# Design review: a minibinder against a CopG family DNA-binding protein

The target is a CopG family DNA-binding protein from Pseudomonadota, and the sequence used may be a single domain of it. The site spans the face of a β-sheet, its adjoining loops and a flanking helix.

Target sequence: MQYPVLIEDGSETTAFGVVFPDLPGCFSAGDTLGSALLAAREAAAAWIEAAVEAGTAIPAPSGPGDVRNLADGKGWTLHLIDLDRPDDGVR

The binder is a 90-residue helical miniprotein.

Starting design: SFSEEELERTFRAQRALHRLVALFRKRDEYSEEELREEIRKLIREIAELAADILDPKILYKIIRAMARDLPPEERELYNEVLDEVFEELQ

Backbone model:
């Protein structure tokens, strides 16, 4: 299932940053875009694991059009990440 | 989903997290005491920025995961300071 992420490009003093608009407070960073996206998958897995342990519903992904307006004018870019969601052990 | 302000706070937290791990790129420029203090400052900053957005248990897991690729001695130092700060936050 694909979730949108917002990405801020790295600079001389920062890394690439990744934020999931649909997962409150889920974020990651990486020295390259590729490593930031790998870290993002790990952060989302930890977020989902904690939600399952708490019995909290996992939010459905927003469509990319719903999120793109947040990125426009901020210098953020939109990317889609496939996440494995637990669904009672299916898939 | 977050407000625009919450997203901006979250991006600031992820920048602090990267700076925290990036301290180890220049490990030799710090005494151990200086390094521990810089780690504490950054973890506290991340926790403040993520306050009211994220469950502290999830935040801990995110911060701890960033040490995965550090050499064992540096990972242990990182995790010691992380655990100290999170005990103070409880």
């Amino acid at each position: 299932m694909q979730y949108p992420v917002l990405i801020e490009d790295g600079s001389e003093t920062t890394a690439f940053g990744v934020v999931f608009p649909d997962l409150p407070g889920c974020f990651s960073a990486g020295d390259t875009l590729g490593s930031a996206l790998l870290a993002a998958r790990e952060a989302a897995a930890a977020w989902i694991e904690a939600a399952v342990e708490a019995g909290t519903a996992i939010p459905a992904p927003s469509g990319p059009g719903d999120v793109r307006n947040l990125a426009d004018g901020k210098g953020w870019t939109l990317h889609l990440i496939d996440l494995d969601r637990p669904d009672d052990g299916v898939r | 989903s977050f407000s625009e302000e919450e997203l901006e706070r979250t991006f600031r937290a992820q920048r602090a997290l990267h700076r925290l791990v990036a301290l180890f790129r220049k490990r030799d420029e710090y005494s151990e005491e200086e390094l521990r203090e810089e780690i504490r400052k950054l973890i506290r900053e991340i926790a403040e920025l993520a306050a009211d957005i994220l469950d502290p248990k999830i935040l801990y897991k995110i911060i701890r995961a960033m040490a995965r690729d550090l050499p064992p001695e540096e990972r242990e130092l990182y995790n010691e300071v992380l655990d100290e700060v999170f005990e103070e936050l409880q």

All structures and outcomes here are computed predictions, plausible but untested by experiment. Each round edits the working design, meaning the best design so far, and is compared with it.

## The sheet face and its borders

Round 1 makes the edit F11H in binder helix 1, where F11 rests against target L6, E8, V19 and W76. The edit is likely neutral for binding. H11 keeps only the contact with target W76, and the contacts do not explain why that loss is tolerated. F11 stays.

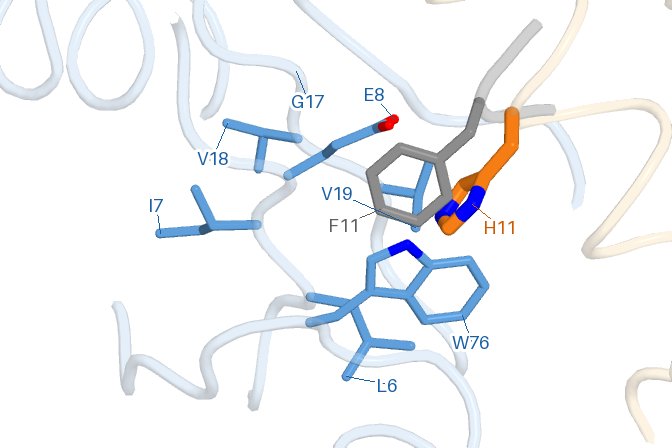
F11H near target L6, E8, V19 and W76, with the old side chain gray, the new one orange and target residues blue. Here and below, any dashes link polar atoms that lie close in one sampled model; a bond that most other predictions lack is treated as absent in the text.

Round 2 tries F2Y near the binder's N-terminus. F2 lies along target P21, L23, P24 and G25 and shares a backbone hydrogen bond with P21. Carrying F2Y, the binder is predicted to bind about as strongly as the working design, which is kept. Y2 covers target P21 through P24 and hydrogen bonds to the F20 backbone, so either ring seems to suit this loop.

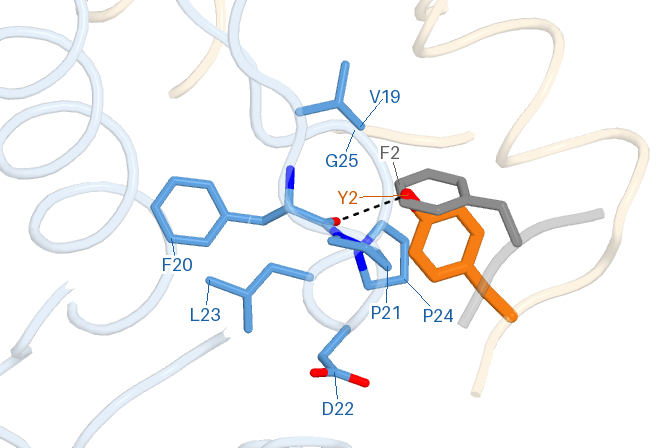
F2Y beside the target loop from F20 to G25.

Round 3 pairs T10Y in helix 1 with I58P in helix 3. T10 touches target V19 and F27, while I58 touches target W47 and A50. The modelled interface is less stable, and both edits are dropped. Neither new residue can be placed reliably. Tyrosine may crowd the sheet and proline may disturb the helix, but their effects cannot be separated.

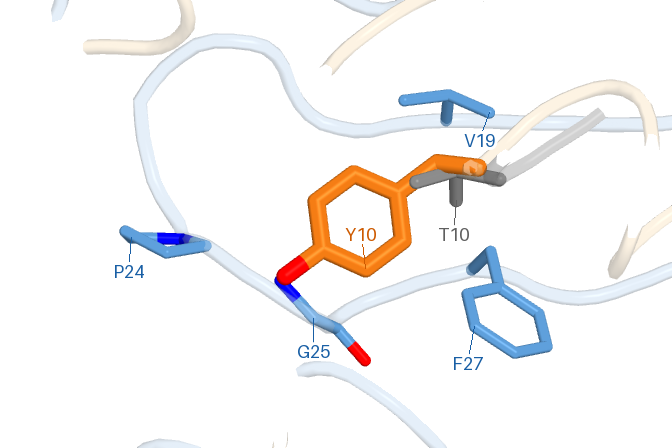
T10Y near target V19, P24, G25 and F27.

## Binder helix 3 and the target helix

Round 4 tries K61R, where the lysine leans on target A46. The computed affinity is essentially unchanged, so K61 stays. R61 keeps that contact and forms a salt bridge with target E49, while binder H18 loses touch with target T14. Both long, positive side chains appear acceptable here.

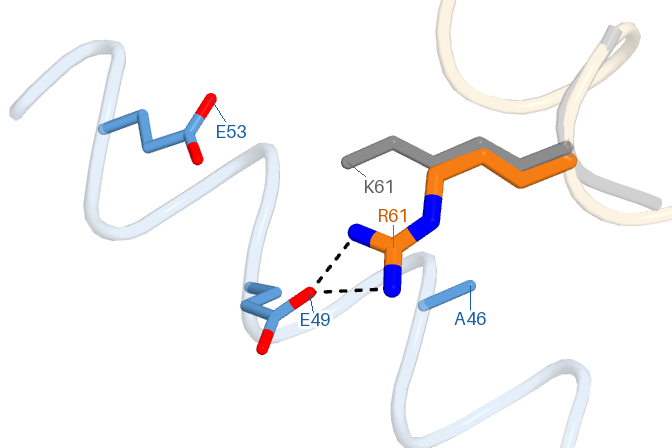
K61R with target A46, E49 and E53.

Round 5 makes I58V, shortening the side chain that meets target W47 and A50. The edit enhances predicted affinity and enters the working design. V58 sits against target A46 and W47. Binder T10 gains a hydrogen bond to the target G25 backbone, and binder Q14 and L17 reach target V19 and S28, respectively. Binder L7 loses target W76, and binder E8 loses its salt bridge to target K74. The smaller residue may let helix 1 settle differently on the sheet.

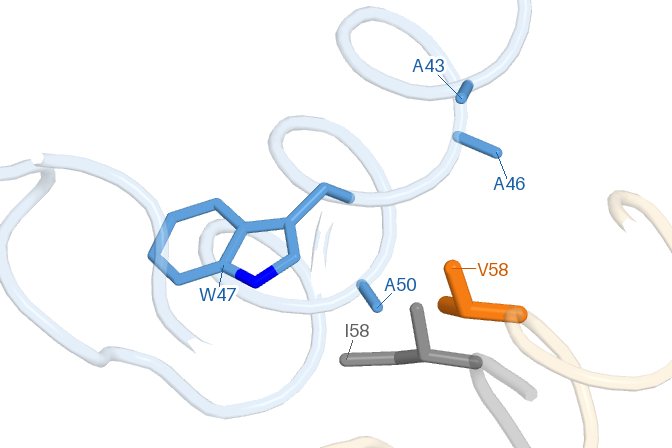
I58V with target A43, A46, W47 and A50.

Round 6 tests R68Y, replacing an arginine that forms a salt bridge with target E42. The modelled grip neither tightens nor loosens appreciably, and R68 is retained. Y68 only grazes target E42, while binder E8 pairs with target K74 again. The bridge at position 68 may be dispensable, or its loss may be offset.

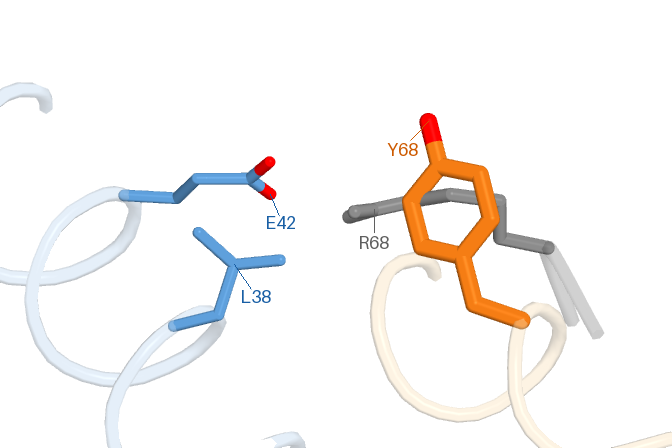
R68Y beside target L38 and E42.

Round 7 tries K61G. In the working design, K61 now forms a salt bridge with target E49. The edit is likely detrimental to binding and is set aside. G61 makes no lasting contact, binder H18 loses a hydrogen bond to the target A15 backbone, and binder R25 parts from target T14. Glycine lacks the charge and helix preference that lysine and arginine share, and either could matter.

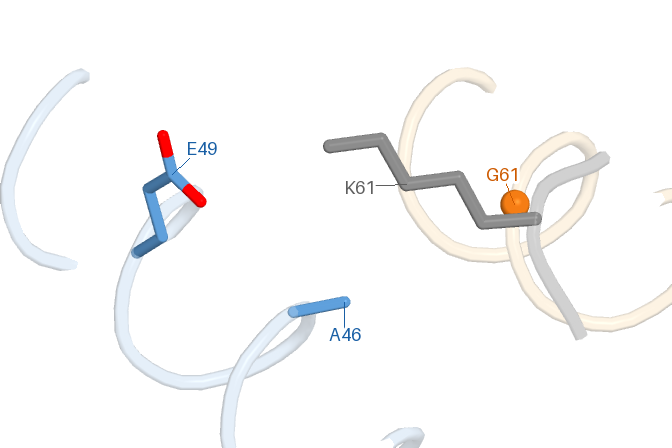
K61G opposite target A46 and E49.

## The middle of the sheet

Round 8 makes Q14L in helix 1, where glutamine lies over target G17, V19 and F27. With this edit the predicted interaction is weaker, so Q14 stays. The placement of L14 is uncertain, leaving no contacts to interpret. A branched side chain may fit poorly this close to the sheet.

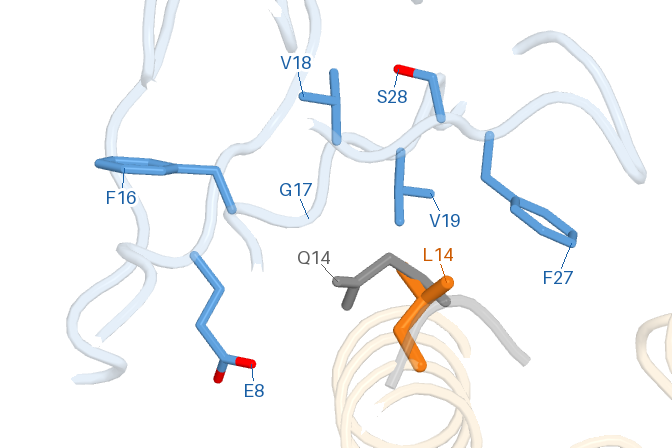
Q14L over target G17, V19 and F27.

Round 9 tries Q14F at the same spot over target G17, V19 and F27. The interface is predicted to be less stable, and the edit is dropped. F14 keeps those neighbors and adds target E8, V18 and W76. The wider contact does not explain the result, though a rigid ring might be awkward to accommodate.

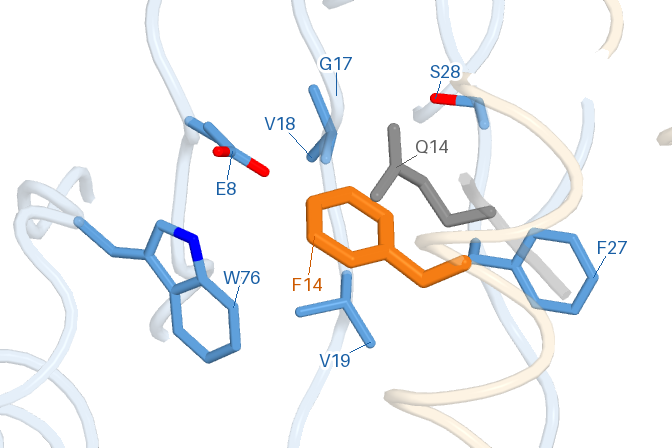
Q14F among target E8, G17, V18, V19, F27 and W76.

Round 10 combines T10Y and Q14L. Both original residues touch target V19 and F27, with T10 also bonding to the target G25 backbone and Q14 covering target G17. The variant shows a large loss in computed affinity and is discarded. Neither replacement has a dependable modelled position. Since Q14L alone costs less, Y10 probably adds a penalty, perhaps through crowding.

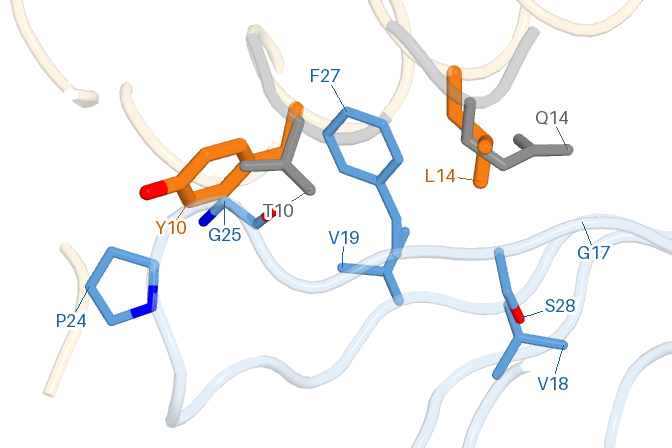
T10Y and Q14L near target G17, V19, G25 and F27.

## The surfaces around target F27 and W76

Round 11 places L54W in the loop before helix 3, where leucine touches target G25. The edit reduces predicted affinity, and L54 stays. W54 spreads over target P24, G25 and F27, but binder T10 loses its contact and hydrogen bond with G25, and binder L17 leaves target A29. The large ring plausibly displaces helix 1.

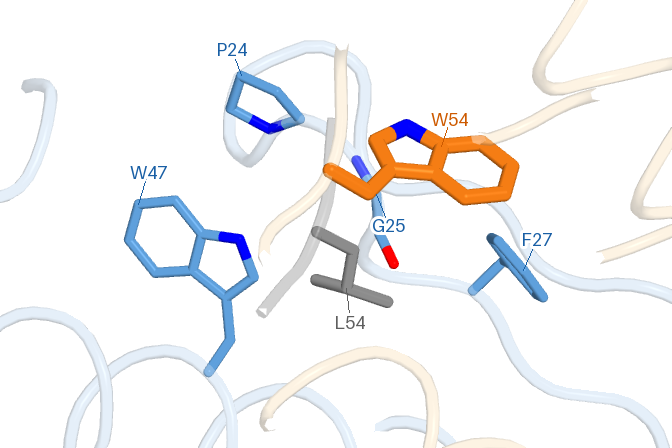
L54W with target P24, G25, F27 and W47.

Round 12 joins F11M with A50I. F11 currently touches target L6, V19 and W76, while binder A50, in helix 2, has no persistent target contact. The predicted grip tightens, and both edits are carried forward. M11 keeps the same partners and I50 reaches target F27. Binder L7 gains target L6, V19 and W76, although some contacts go, including the hydrogen bond from binder T10. Fuller burial of target F27 is a reasonable explanation, but neither edit can be credited alone.

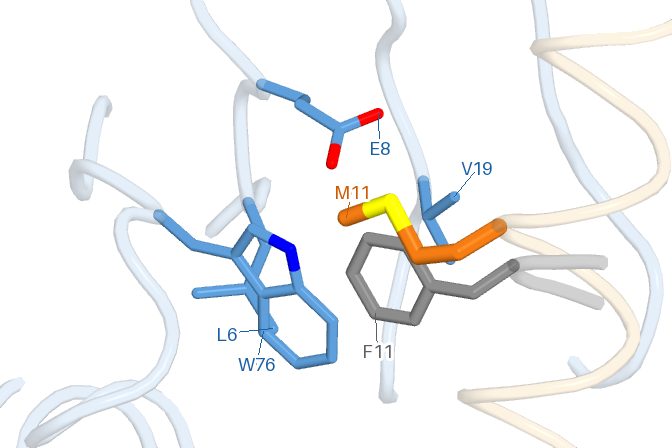
F11M with target L6, E8, V19 and W76.

Round 13 tries L7K, where leucine nestles among target L6, V19, L70 and W76. The edit is expected to harm binding and is not kept. K7 merely brushes target P21, and nearby contacts shift, with binder F2 losing target P21 and binder T10 losing target V19. A charged side chain probably suits this nonpolar patch poorly.

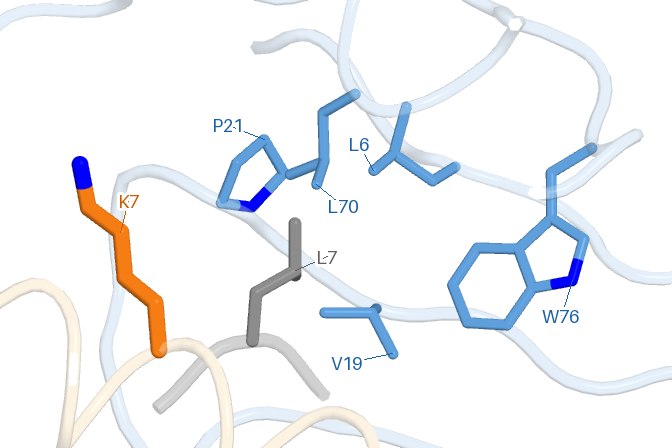
L7K near target L6, V19, P21, L70 and W76.

Round 14 tests Q14M. Here Q14 touches target G17 and F27 and hydrogen bonds to target E8. The variant's predicted binding roughly matches that of the working design, so Q14 remains. M14 contacts target E8, G17, V19 and F27. Binder V21 gains target A15 and A29, while binder L7 loses much of its packing. Given the leucine and phenylalanine results, a flexible, unbranched shape seems to matter more than polarity.

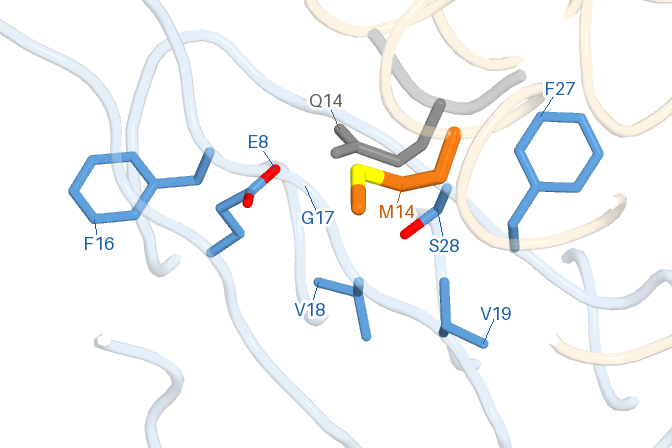
Q14M with target E8, G17, V19 and F27.

Round 15 makes L54F, with leucine now touching target G25 and W47. The modelled interface is far less stable, and the edit is rejected. F54 keeps both partners and adds target P24. Helix 3 gains some contacts, but binder L59 loses target F27, binder K61 loses target A46, and binder Q14 loses its bond to target E8. As with tryptophan, aromatic bulk may unsettle neighboring packing, though the size of the loss is unexplained.

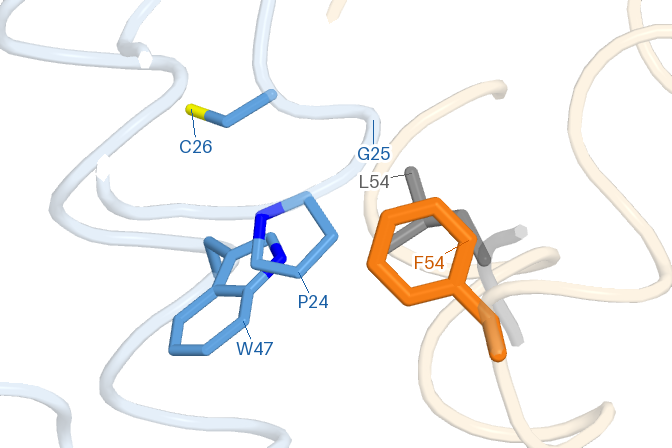
L54F beside target P24, G25, C26 and W47.

## The loop and helix on either side of the sheet

Round 16 tries H18S in helix 1, where histidine rests on target A15 and A29. The variant shows a large gain in computed affinity and becomes the working design. S18 lies against target T14 and A15 and makes a backbone-to-backbone hydrogen bond with A15. Binder T10 regains its bond to target G25, and binder Q14 regains target V19, although binder L7 sheds contacts. The small side chain probably lets the helix approach the target loop more closely.

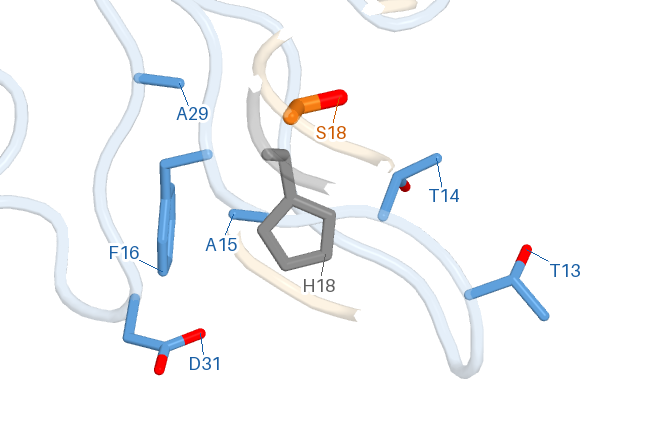
H18S near target T14, A15, A29 and D31.

Round 17 combines A51Q in helix 2 with I62L in helix 3. A51 has no regular target partner, while I62 touches target F27 and A43. The pair is about neutral for predicted affinity and is not adopted. Q51 stays off the interface and L62 keeps the same partners, with a few contacts shifting elsewhere. Both edits may simply be mild, although opposing effects cannot be excluded.

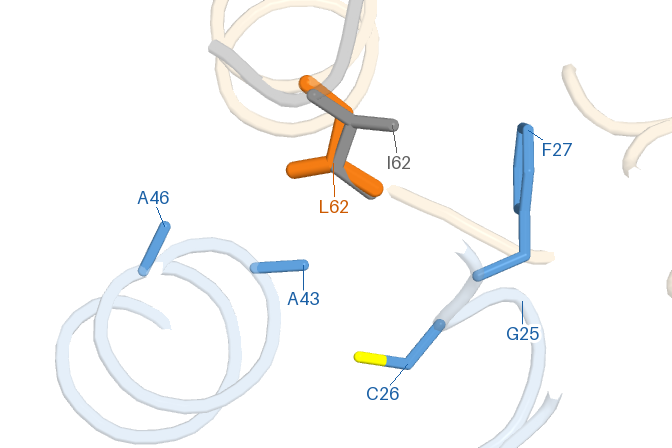
I62L with target F27, A43 and A46.

## The interface as a whole

The best design is that of round 16, carrying F11M, H18S, A50I and I58V. It is predicted to bind far better than the starting design, and its interface is modelled with confidence.

Final design: SFSEEELERTMRAQRALSRLVALFRKRDEYSEEELREEIRKLIREIAELIADILDPKVLYKIIRAMARDLPPEERELYNEVLDEVFEELQ

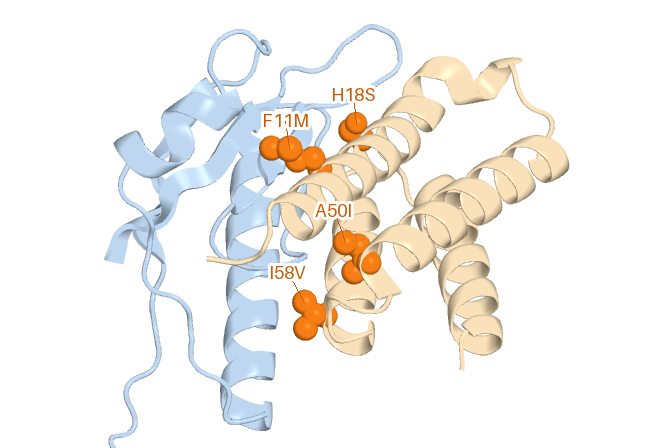
The final complex, with the target pale blue, the binder pale orange and side chains that differ from the start as orange spheres.

The predictions favor a binder that lays helix 1 across the sheet and surrounds target F27 with nonpolar side chains, here binder A13, L17, I46, I50, L59 and I62. Along helix 1, they favor leucine over lysine at 7, a compact threonine at 10, an unbranched glutamine or methionine at 14, and a small serine at 18. Positions 2 and 11 appear more tolerant.

Elsewhere on the binder, the models prefer leucine at 54, valine at 58, and lysine or arginine at 61 facing target E49. Binder R15, R25 and R68 pair with target E8, D31 and E42, respectively, though the first two are untested and the last appears replaceable.

The predictions argue against aromatic residues at binder positions 14 and 54, leucine at 14, glycine at 61 and probably tyrosine at 10. Larger side chains here can add contacts while lowering predicted affinity, so a close fit appears to count for more than bulk.